Biochemist: A lone tryptophan sits in a loop at the binding site of our target, a suppressor of fused domain protein from Bacteroidota.

The target sequence is MTKYIAEPDMVFHEIISELVHIDVHWIKPSANYPYHILVTSGMSDLAMHVPDEVENKESYERAELMVVLPADWKIGEEEFQDDNNYWPVYFLKRLARFPHEYKTWLGYGHTIPNGMEAEDIANTGFGCMLLLPPMLSFDEEFLELKTKDGNLINFYAMIPVYKEEMDYKLEEGTDALLDLFDEYGISELVDIDRPNVCKDR

The starting minibinder is MKEELVKRLGDIIVKFVVEVNDKGNYSISKYISEDGGDEEAFILISADKLSDDPEKNAELALAIAKEQLDLFVEDYEE

This is the structural model for those sequences.
Amino acid sequence: MTKYIAEPDMVFHEIISELVHIDVHWIKPSANYPYHILVTSGMSDLAMHVPDEVENKESYERAELMVVLPADWKIGEEEFQDDNNYWPVYFLKRLARFPHEYKTWLGYGHTIPNGMEAEDIANTGFGCMLLLPPMLSFDEEFLELKTKDGNLINFYAMIPVYKEEMDYKLEEGTDALLDLFDEYGISELVDIDRPNVCKDR
Amino acid sequence: MKEELVKRLGDIIVKFVVEVNDKGNYSISKYISEDGGDEEAFILISADKLSDDPEKNAELALAIAKEQLDLFVEDYEE
């Protein structure tokens, strides 16, 4: 224990510890679903700390996260040395550990900005992650996986959004933002060139 | 409603800012600073609402922030 006295930020770093082992699984594109799906495992190994005030809190205690990427997204060991390709994996892992490290929970409509200023993520203009139930169709096989352990496991799509879109959601509500996404044809499929539907709002 | 929960833990100050608007949407922001330093948003969780009653949501959001601060203090002191 005393062997780490020489590290000046040791106390602060010790607040943040890894309580779960997070893996990211790659479901490759297919003819019926021509997108990459990256999905976490391990996040649901511990119950999140859902506040007692949440009705039926036991139904929200376990989750995994996923992201849907276009078929031309660059995935692989070499490609992932570039943060412009790696950021979806980085954020999946960070957010999967987040509720356990900070004794909290993640759920429907939560937004987690990238730092205090919602800084641009890699080469994108996105500054925030929004969590929603998956909006694209999924087959019954995927749903069966989330119930295998006898516990309800919620799957949330991690959707990168702009700071202005997060601000709009905080003011008007998730349903209002989703109405704009529907109007502009925006889904959980990541598109770094999509319009910021709240830029002038 | 806007409330701040502030706790000093040695050389750091932890602040949770809870906001609830008239539609019942809430946010909880967590800030950490060192003595004499700038505040940094450590983690920010934003959500819509827990109920359709704005006054109840304000009480719930504040309870959530207080619970998280207590857990943070417990973890820091370990």

How do they meet?

Structural biologist: That tryptophan is the target's W105. Binder strand 4 runs along nearby target residues H110 and T111, while binder helix 1 lies against the target loop around P51 and E53. All structures and binding effects here are computed predictions, not measurements.

Biochemist: With binder mutations L44F and A63M, is binding tightened or loosened?

Structural biologist: Loosened, the predictions say. On strand 4, F44 meets target P113 just as leucine does, while M63 on helix 1 finds no stable partner. Binder N25 loses its hydrogen bond to the target's E171 backbone. The added bulk seems to buy nothing.

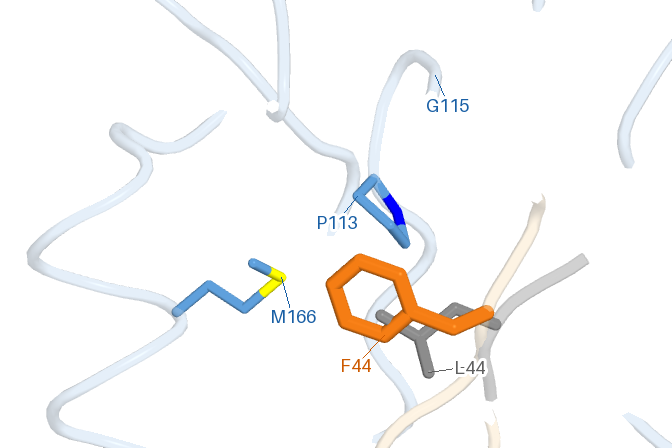
L44F near target P113, G115 and M166, with the old side chain gray, the new one orange and target residues blue. Throughout, dashed lines are the polar contacts of just the one model drawn; the discussion ignores those that don't recur across predictions.

Biochemist: Does binding survive I45F with L60V?

Structural biologist: Yes, it is predicted to stay about level. On strand 4, F45 keeps target H110 and trades F98 and T104 for W105. On helix 1, V60 still touches target E53. With contacts largely exchanged, the start remains the running best.

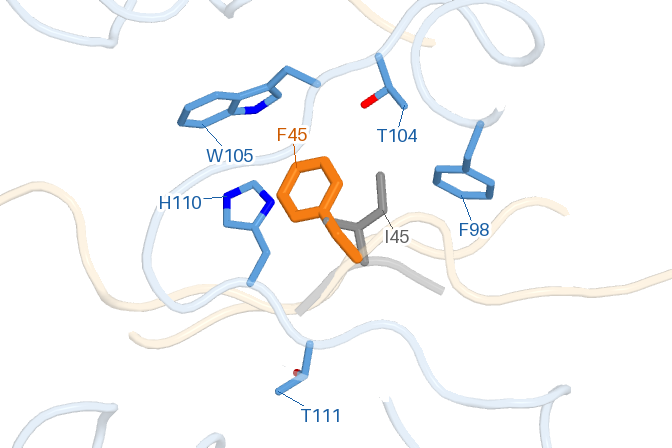
I45F with target F98, T104, W105, H110 and T111.

Biochemist: Does D48Y undermine what the running best does well?

Structural biologist: Yes, predicted binding falls sharply. D48, in the loop after strand 4, nestles against target G173 and T174 and hydrogen-bonds to T174, including its backbone. With tyrosine, the binder cannot be placed reliably. A bulky ring probably cannot replace that compact carboxylate.

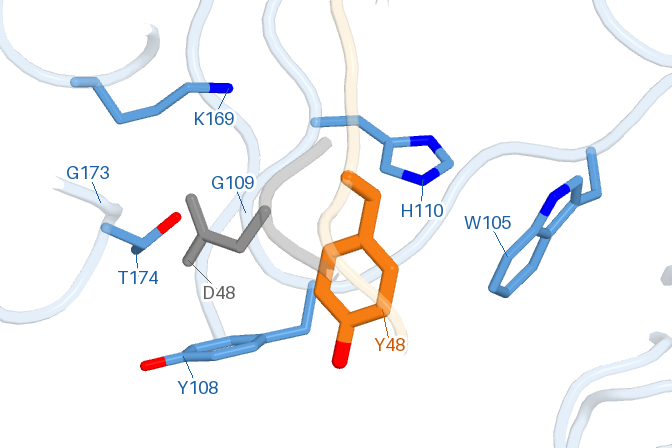
D48Y with target residues including K169, G173 and T174.

Biochemist: What is the expected outcome of D75I?

Structural biologist: Likely impaired relative to the running best. D75, on helix 1, forms a salt bridge with target K103. Isoleucine contacts target F12 and I15 instead, and that hydrophobic packing apparently fails to repay the lost charge pair.

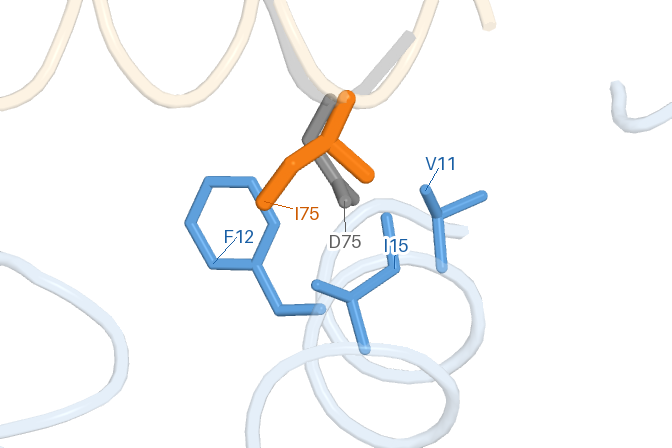
D75I near target V11, F12 and I15, with the old binder laid onto the new pose.

Biochemist: Do S46G and A47I tighten or loosen binding?

Structural biologist: They loosen it in the model. S46 pairs backbone to backbone with target T111. Glycine bonds to target K169 instead, I47 stays against target H110, and the binder shifts. Glycine's flexibility may unsettle the strand pairing, though either mutation could be responsible.

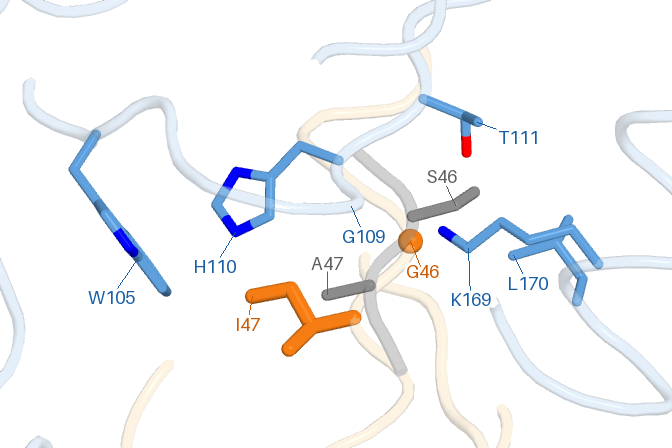
S46G and A47I with target H110, T111, K169 and L170.

Biochemist: Does binding come through N25H and A47S intact?

Structural biologist: No, it is expected to weaken. On strand 3, H25 keeps asparagine's hydrogen bond to the target's E171 backbone and adds bonds to E172 and G173. But S47 lets go of target H110, and binder S46 loses its pairing with target T111, which may matter more.

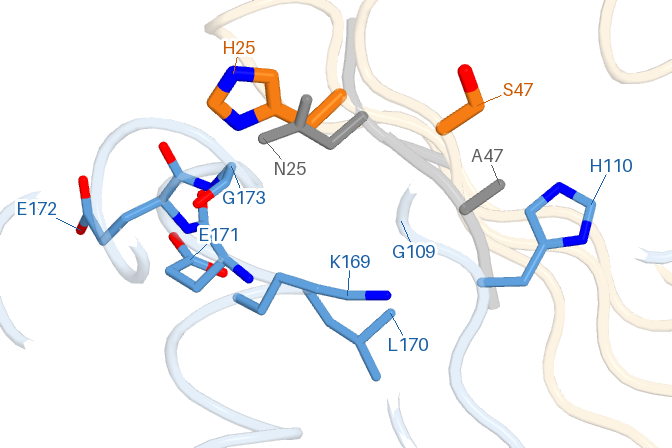
N25H and A47S with target H110, E171, E172 and G173.

Biochemist: Does K30L undercut the running best?

Structural biologist: No, it builds on it, with better predicted binding. On strand 3, lysine only grazes target Y102, whereas leucine settles against the ring. Binder F42 also reaches target D9, and binder A63 and I64 reach target E53. An uncharged side chain may suit this aromatic neighborhood. This is the new running best.

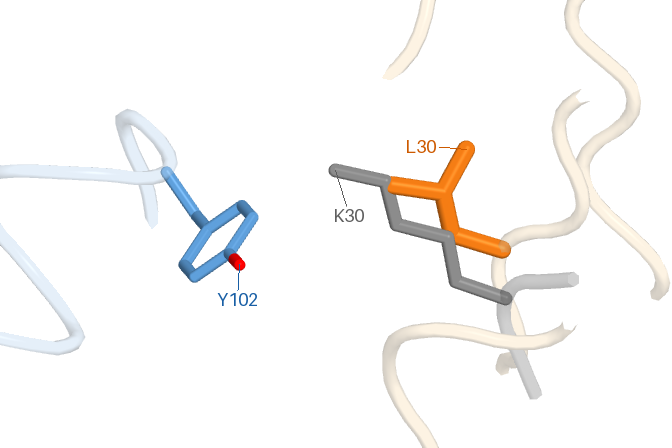
K30L beside target Y102.

Biochemist: What should we expect from I45A?

Structural biologist: Likely weaker binding than the running best. Isoleucine lies against target F98 and H110, while alanine loses F98 and scarcely reaches H110. A methyl group seems too small to fill that space.

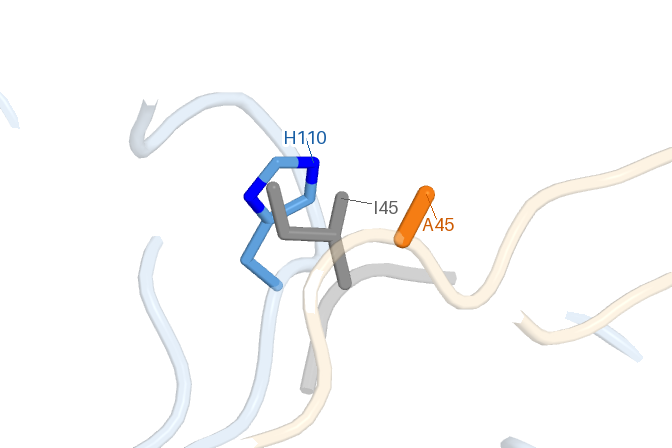
I45A beside target H110, with the old binder laid onto the new pose.

Biochemist: With L44I and I45P, is binding tighter or looser?

Structural biologist: Looser, by the look of the model. I44 gives up target P113, P45 keeps target H110 but loses F98, and the binder moves. Proline lacks a backbone NH and generally disrupts strands, a plausible cause, though the mutations are not separated.

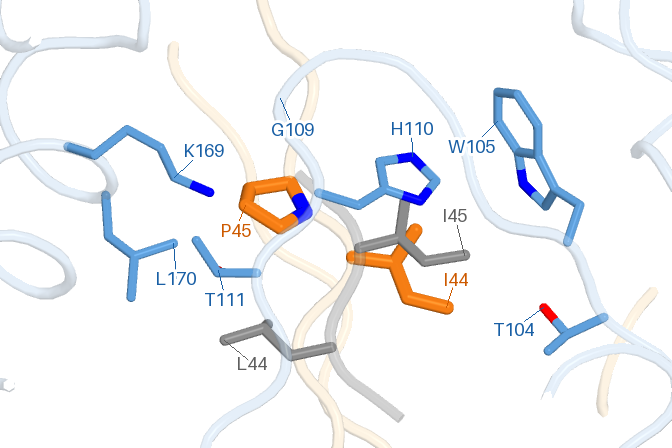
L44I and I45P near target T104, H110 and T111, with the old binder laid onto the new pose.

Biochemist: Does binding hold up under L30N and A41L?

Structural biologist: Yes, the prediction is about unchanged. N30 drops the contact with target Y102, while L41 on strand 4 meets target M116 as alanine does. Perhaps removing lysine matters more at position 30 than adding leucine, or L41 compensates. The running best keeps L30 and A41.

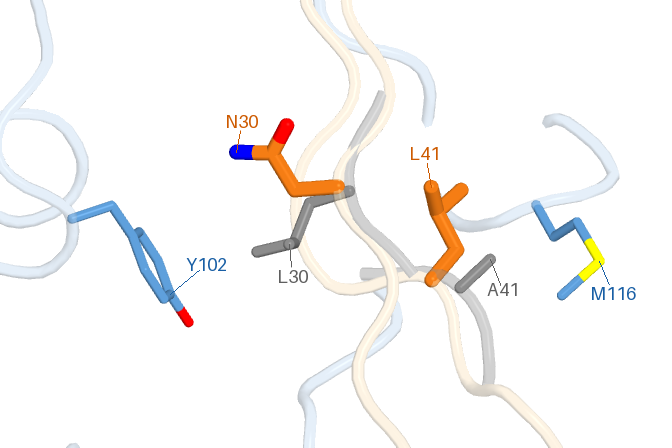
A41L and L30N with target Y102 and M116.

Biochemist: Do Y31M and E40R undermine the running best?

Structural biologist: No, they keep pace in the predictions, without displacing it. Y31 on strand 3 only brushes target M116, and E40 on strand 4 sits near the like-charged target D9. Arginine removes that pairing, but neither new side chain finds a lasting partner.

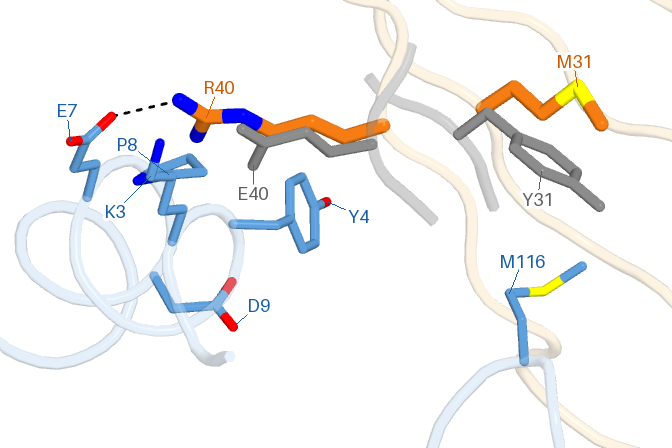
E40R and Y31M with target residues including P8, D9 and M116.

Biochemist: What is the forecast for S46T with A47E?

Structural biologist: Binding is likely impaired. S46 hydrogen-bonds to target T111 and K169, whereas threonine loses those bonds and leans on target L170. E47, like alanine here, only skims the target. The binder shifts, and new contacts with target Y102 and M166 apparently cannot replace the strand pairing.

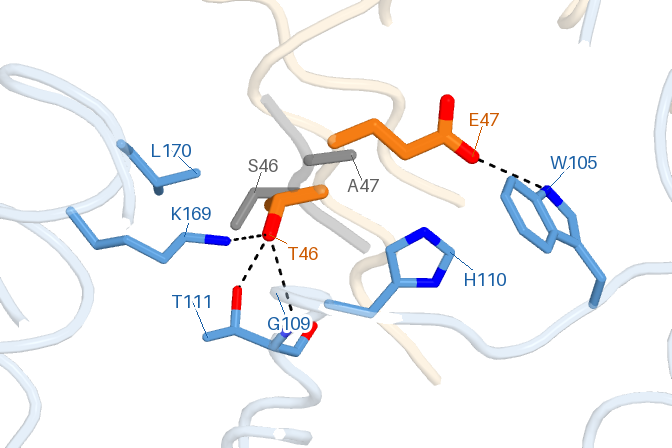
S46T and A47E with target H110, T111, K169 and L170.

Biochemist: Do N21Y and L60K tighten or loosen binding?

Structural biologist: They tighten predicted binding greatly. On strand 2, N21 hydrogen-bonds to the backbone of target L170 and E171, and tyrosine lies against those residues instead. K60 retains leucine's contact with target E53, now offering an opposite charge. Binder Q68 and F72 also engage target Y102. Broader packing and charge matching could both help, and the pair joins the running best.

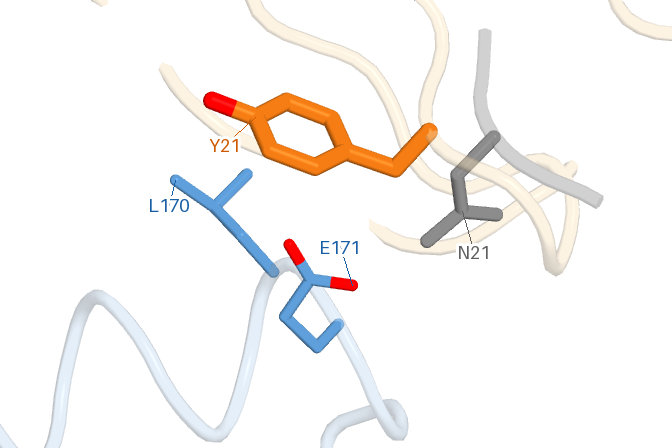
N21Y with target L170 and E171.

Biochemist: Does binding survive Y26F and F42M?

Structural biologist: Yes, and it is predicted to improve. On strand 3, either ring at 26 hardly reaches target L170. On strand 4, M42 keeps target Y102 and adds F98. The binder resettles, its I43 moving to target P113 and M116 and its L44 meeting Y102 as L30 leaves. Flexible methionine may fit these aromatics better, though it is not tested alone. Both mutations carry forward.

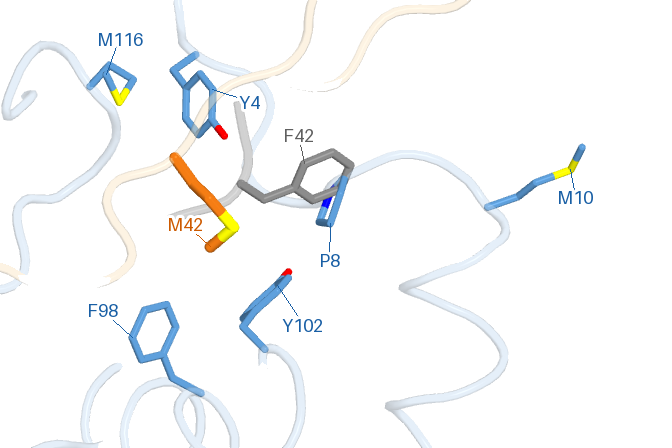
F42M with target residues including F98, Y102 and M116.

Biochemist: Does E67W erode what the running best achieves?

Structural biologist: Yes, modelled binding declines. E67 on helix 1 sits near the acidic target D52 and E53. Tryptophan removes that like-charge pairing and contacts target H49, V50 and P51. That sounds favorable, so the contacts do not explain the loss.

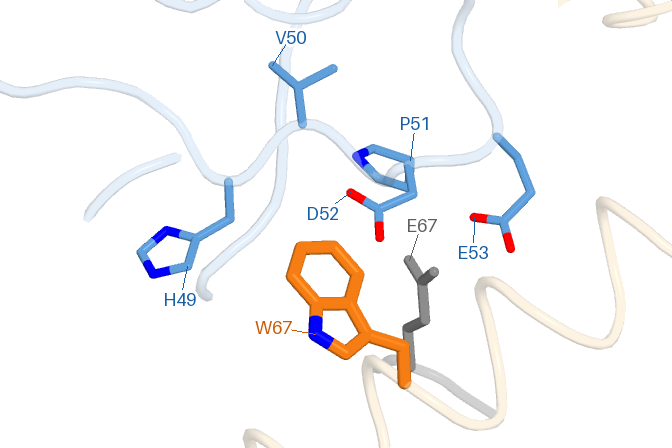
E67W beside the target stretch from H49 to E53.

Biochemist: What is expected of A41G with D75E?

Structural biologist: Binding likely comparable to the running best, which stays. G41 mostly releases target M116, but binder Y31 picks it up. D75 now simply touches target K103, and the longer glutamate restores a salt bridge, with no clear net gain.

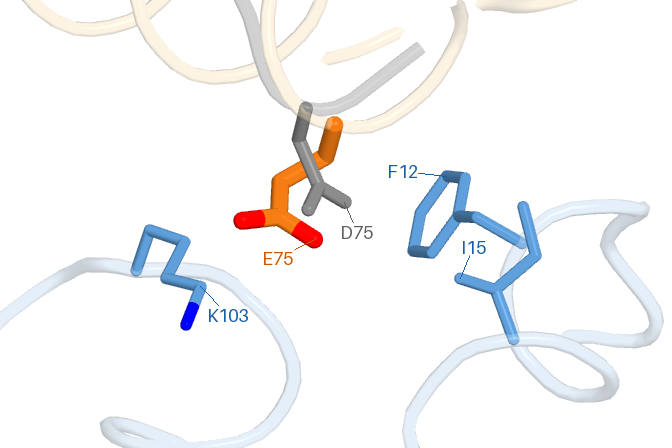
D75E with target F12, I15 and K103.

Biochemist: With L50Q, is binding tightened or loosened?

Structural biologist: Greatly loosened, according to the model. L50, in the loop after strand 4, rests against target E53 and V54, and glutamine holds neither. The binder shifts, its A47 leaving target H110 and its K60 losing a hydrogen bond to the target's E53 backbone. Leucine probably provides a hydrophobic anchor that also steadies neighboring contacts.

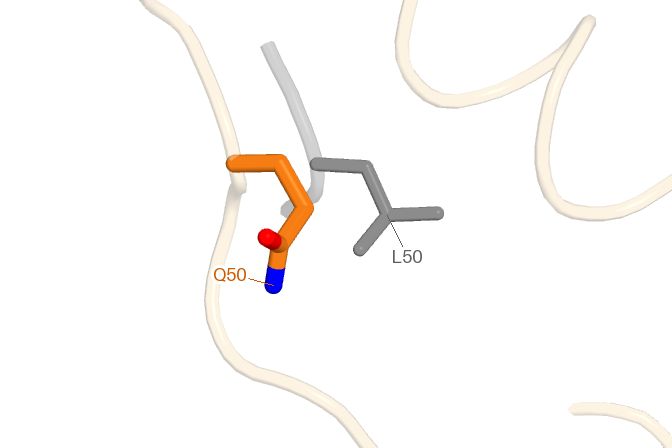
L50Q, with the old binder laid onto the new pose and no target residue close enough to draw.

Biochemist: Does binding survive I45F on its own?

Structural biologist: No, it is predicted to weaken. Isoleucine now contacts target W105, and phenylalanine adds H110. However, binder S46 loses a hydrogen bond and packing with target T111, and binder L50 loses target V54. The ring may disturb its neighbors in this pose. Its earlier neutral result comes with L60V and a different background.

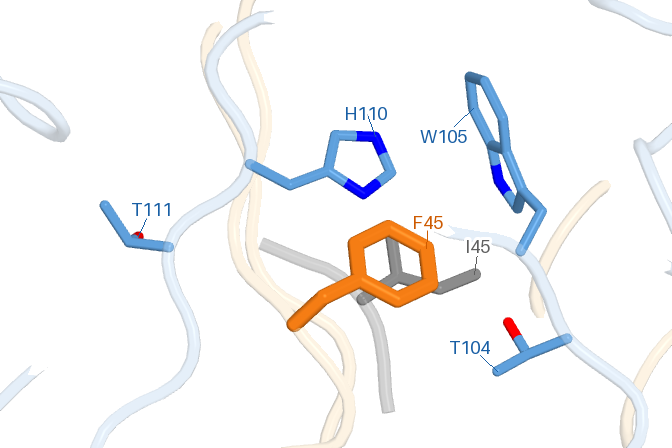
I45F with target T104, W105, H110 and T111.

Biochemist: Which design comes out best overall?

Structural biologist: The one carrying N21Y, Y26F, K30L, F42M and L60K. Its interface is confidently modelled, and its predicted binding is far better than the start's.

Its sequence is MKEELVKRLGDIIVKFVVEVYDKGNFSISLYISEDGGDEEAMILISADKLSDDPEKNAEKALAIAKEQLDLFVEDYEE

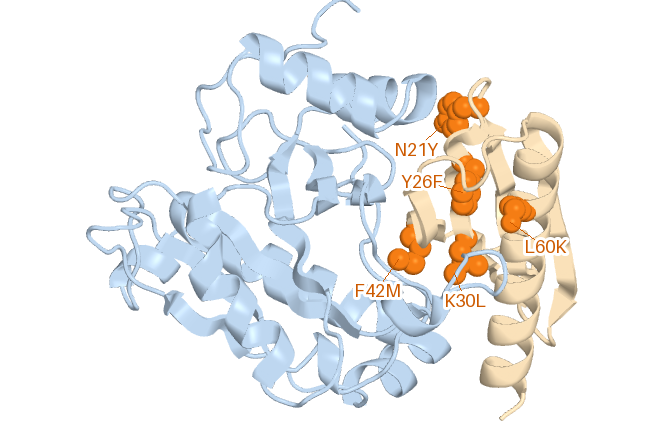
The final complex, with the target pale blue, the binder pale orange and side chains that differ from the start as orange spheres.

Biochemist: So what does this target want from a binder?

Structural biologist: The predictions favor a well-paired strand 4 followed by an anchored loop. That means binder S46 bonded to target T111, small A47 against target H110, compact, acidic D48 at target T174, and hydrophobic L50 against target E53 and V54. Along the strand, they favor medium-sized hydrophobic side chains, with M42 at target F98 and Y102, and I45 at target W105.

Around that core, they favor binder Y21 against target L170 and E171 together with K60 near target E53, an uncharged residue at binder position 30, and an acid at 75 facing target K103. Binder positions 31, 40 and 41 appear tolerant.

They disfavor tyrosine at 48, glutamine at 50, tryptophan at 67, a much smaller or larger residue at 45, and mutations that break the strand pairing with target T111, even when new contacts appear elsewhere.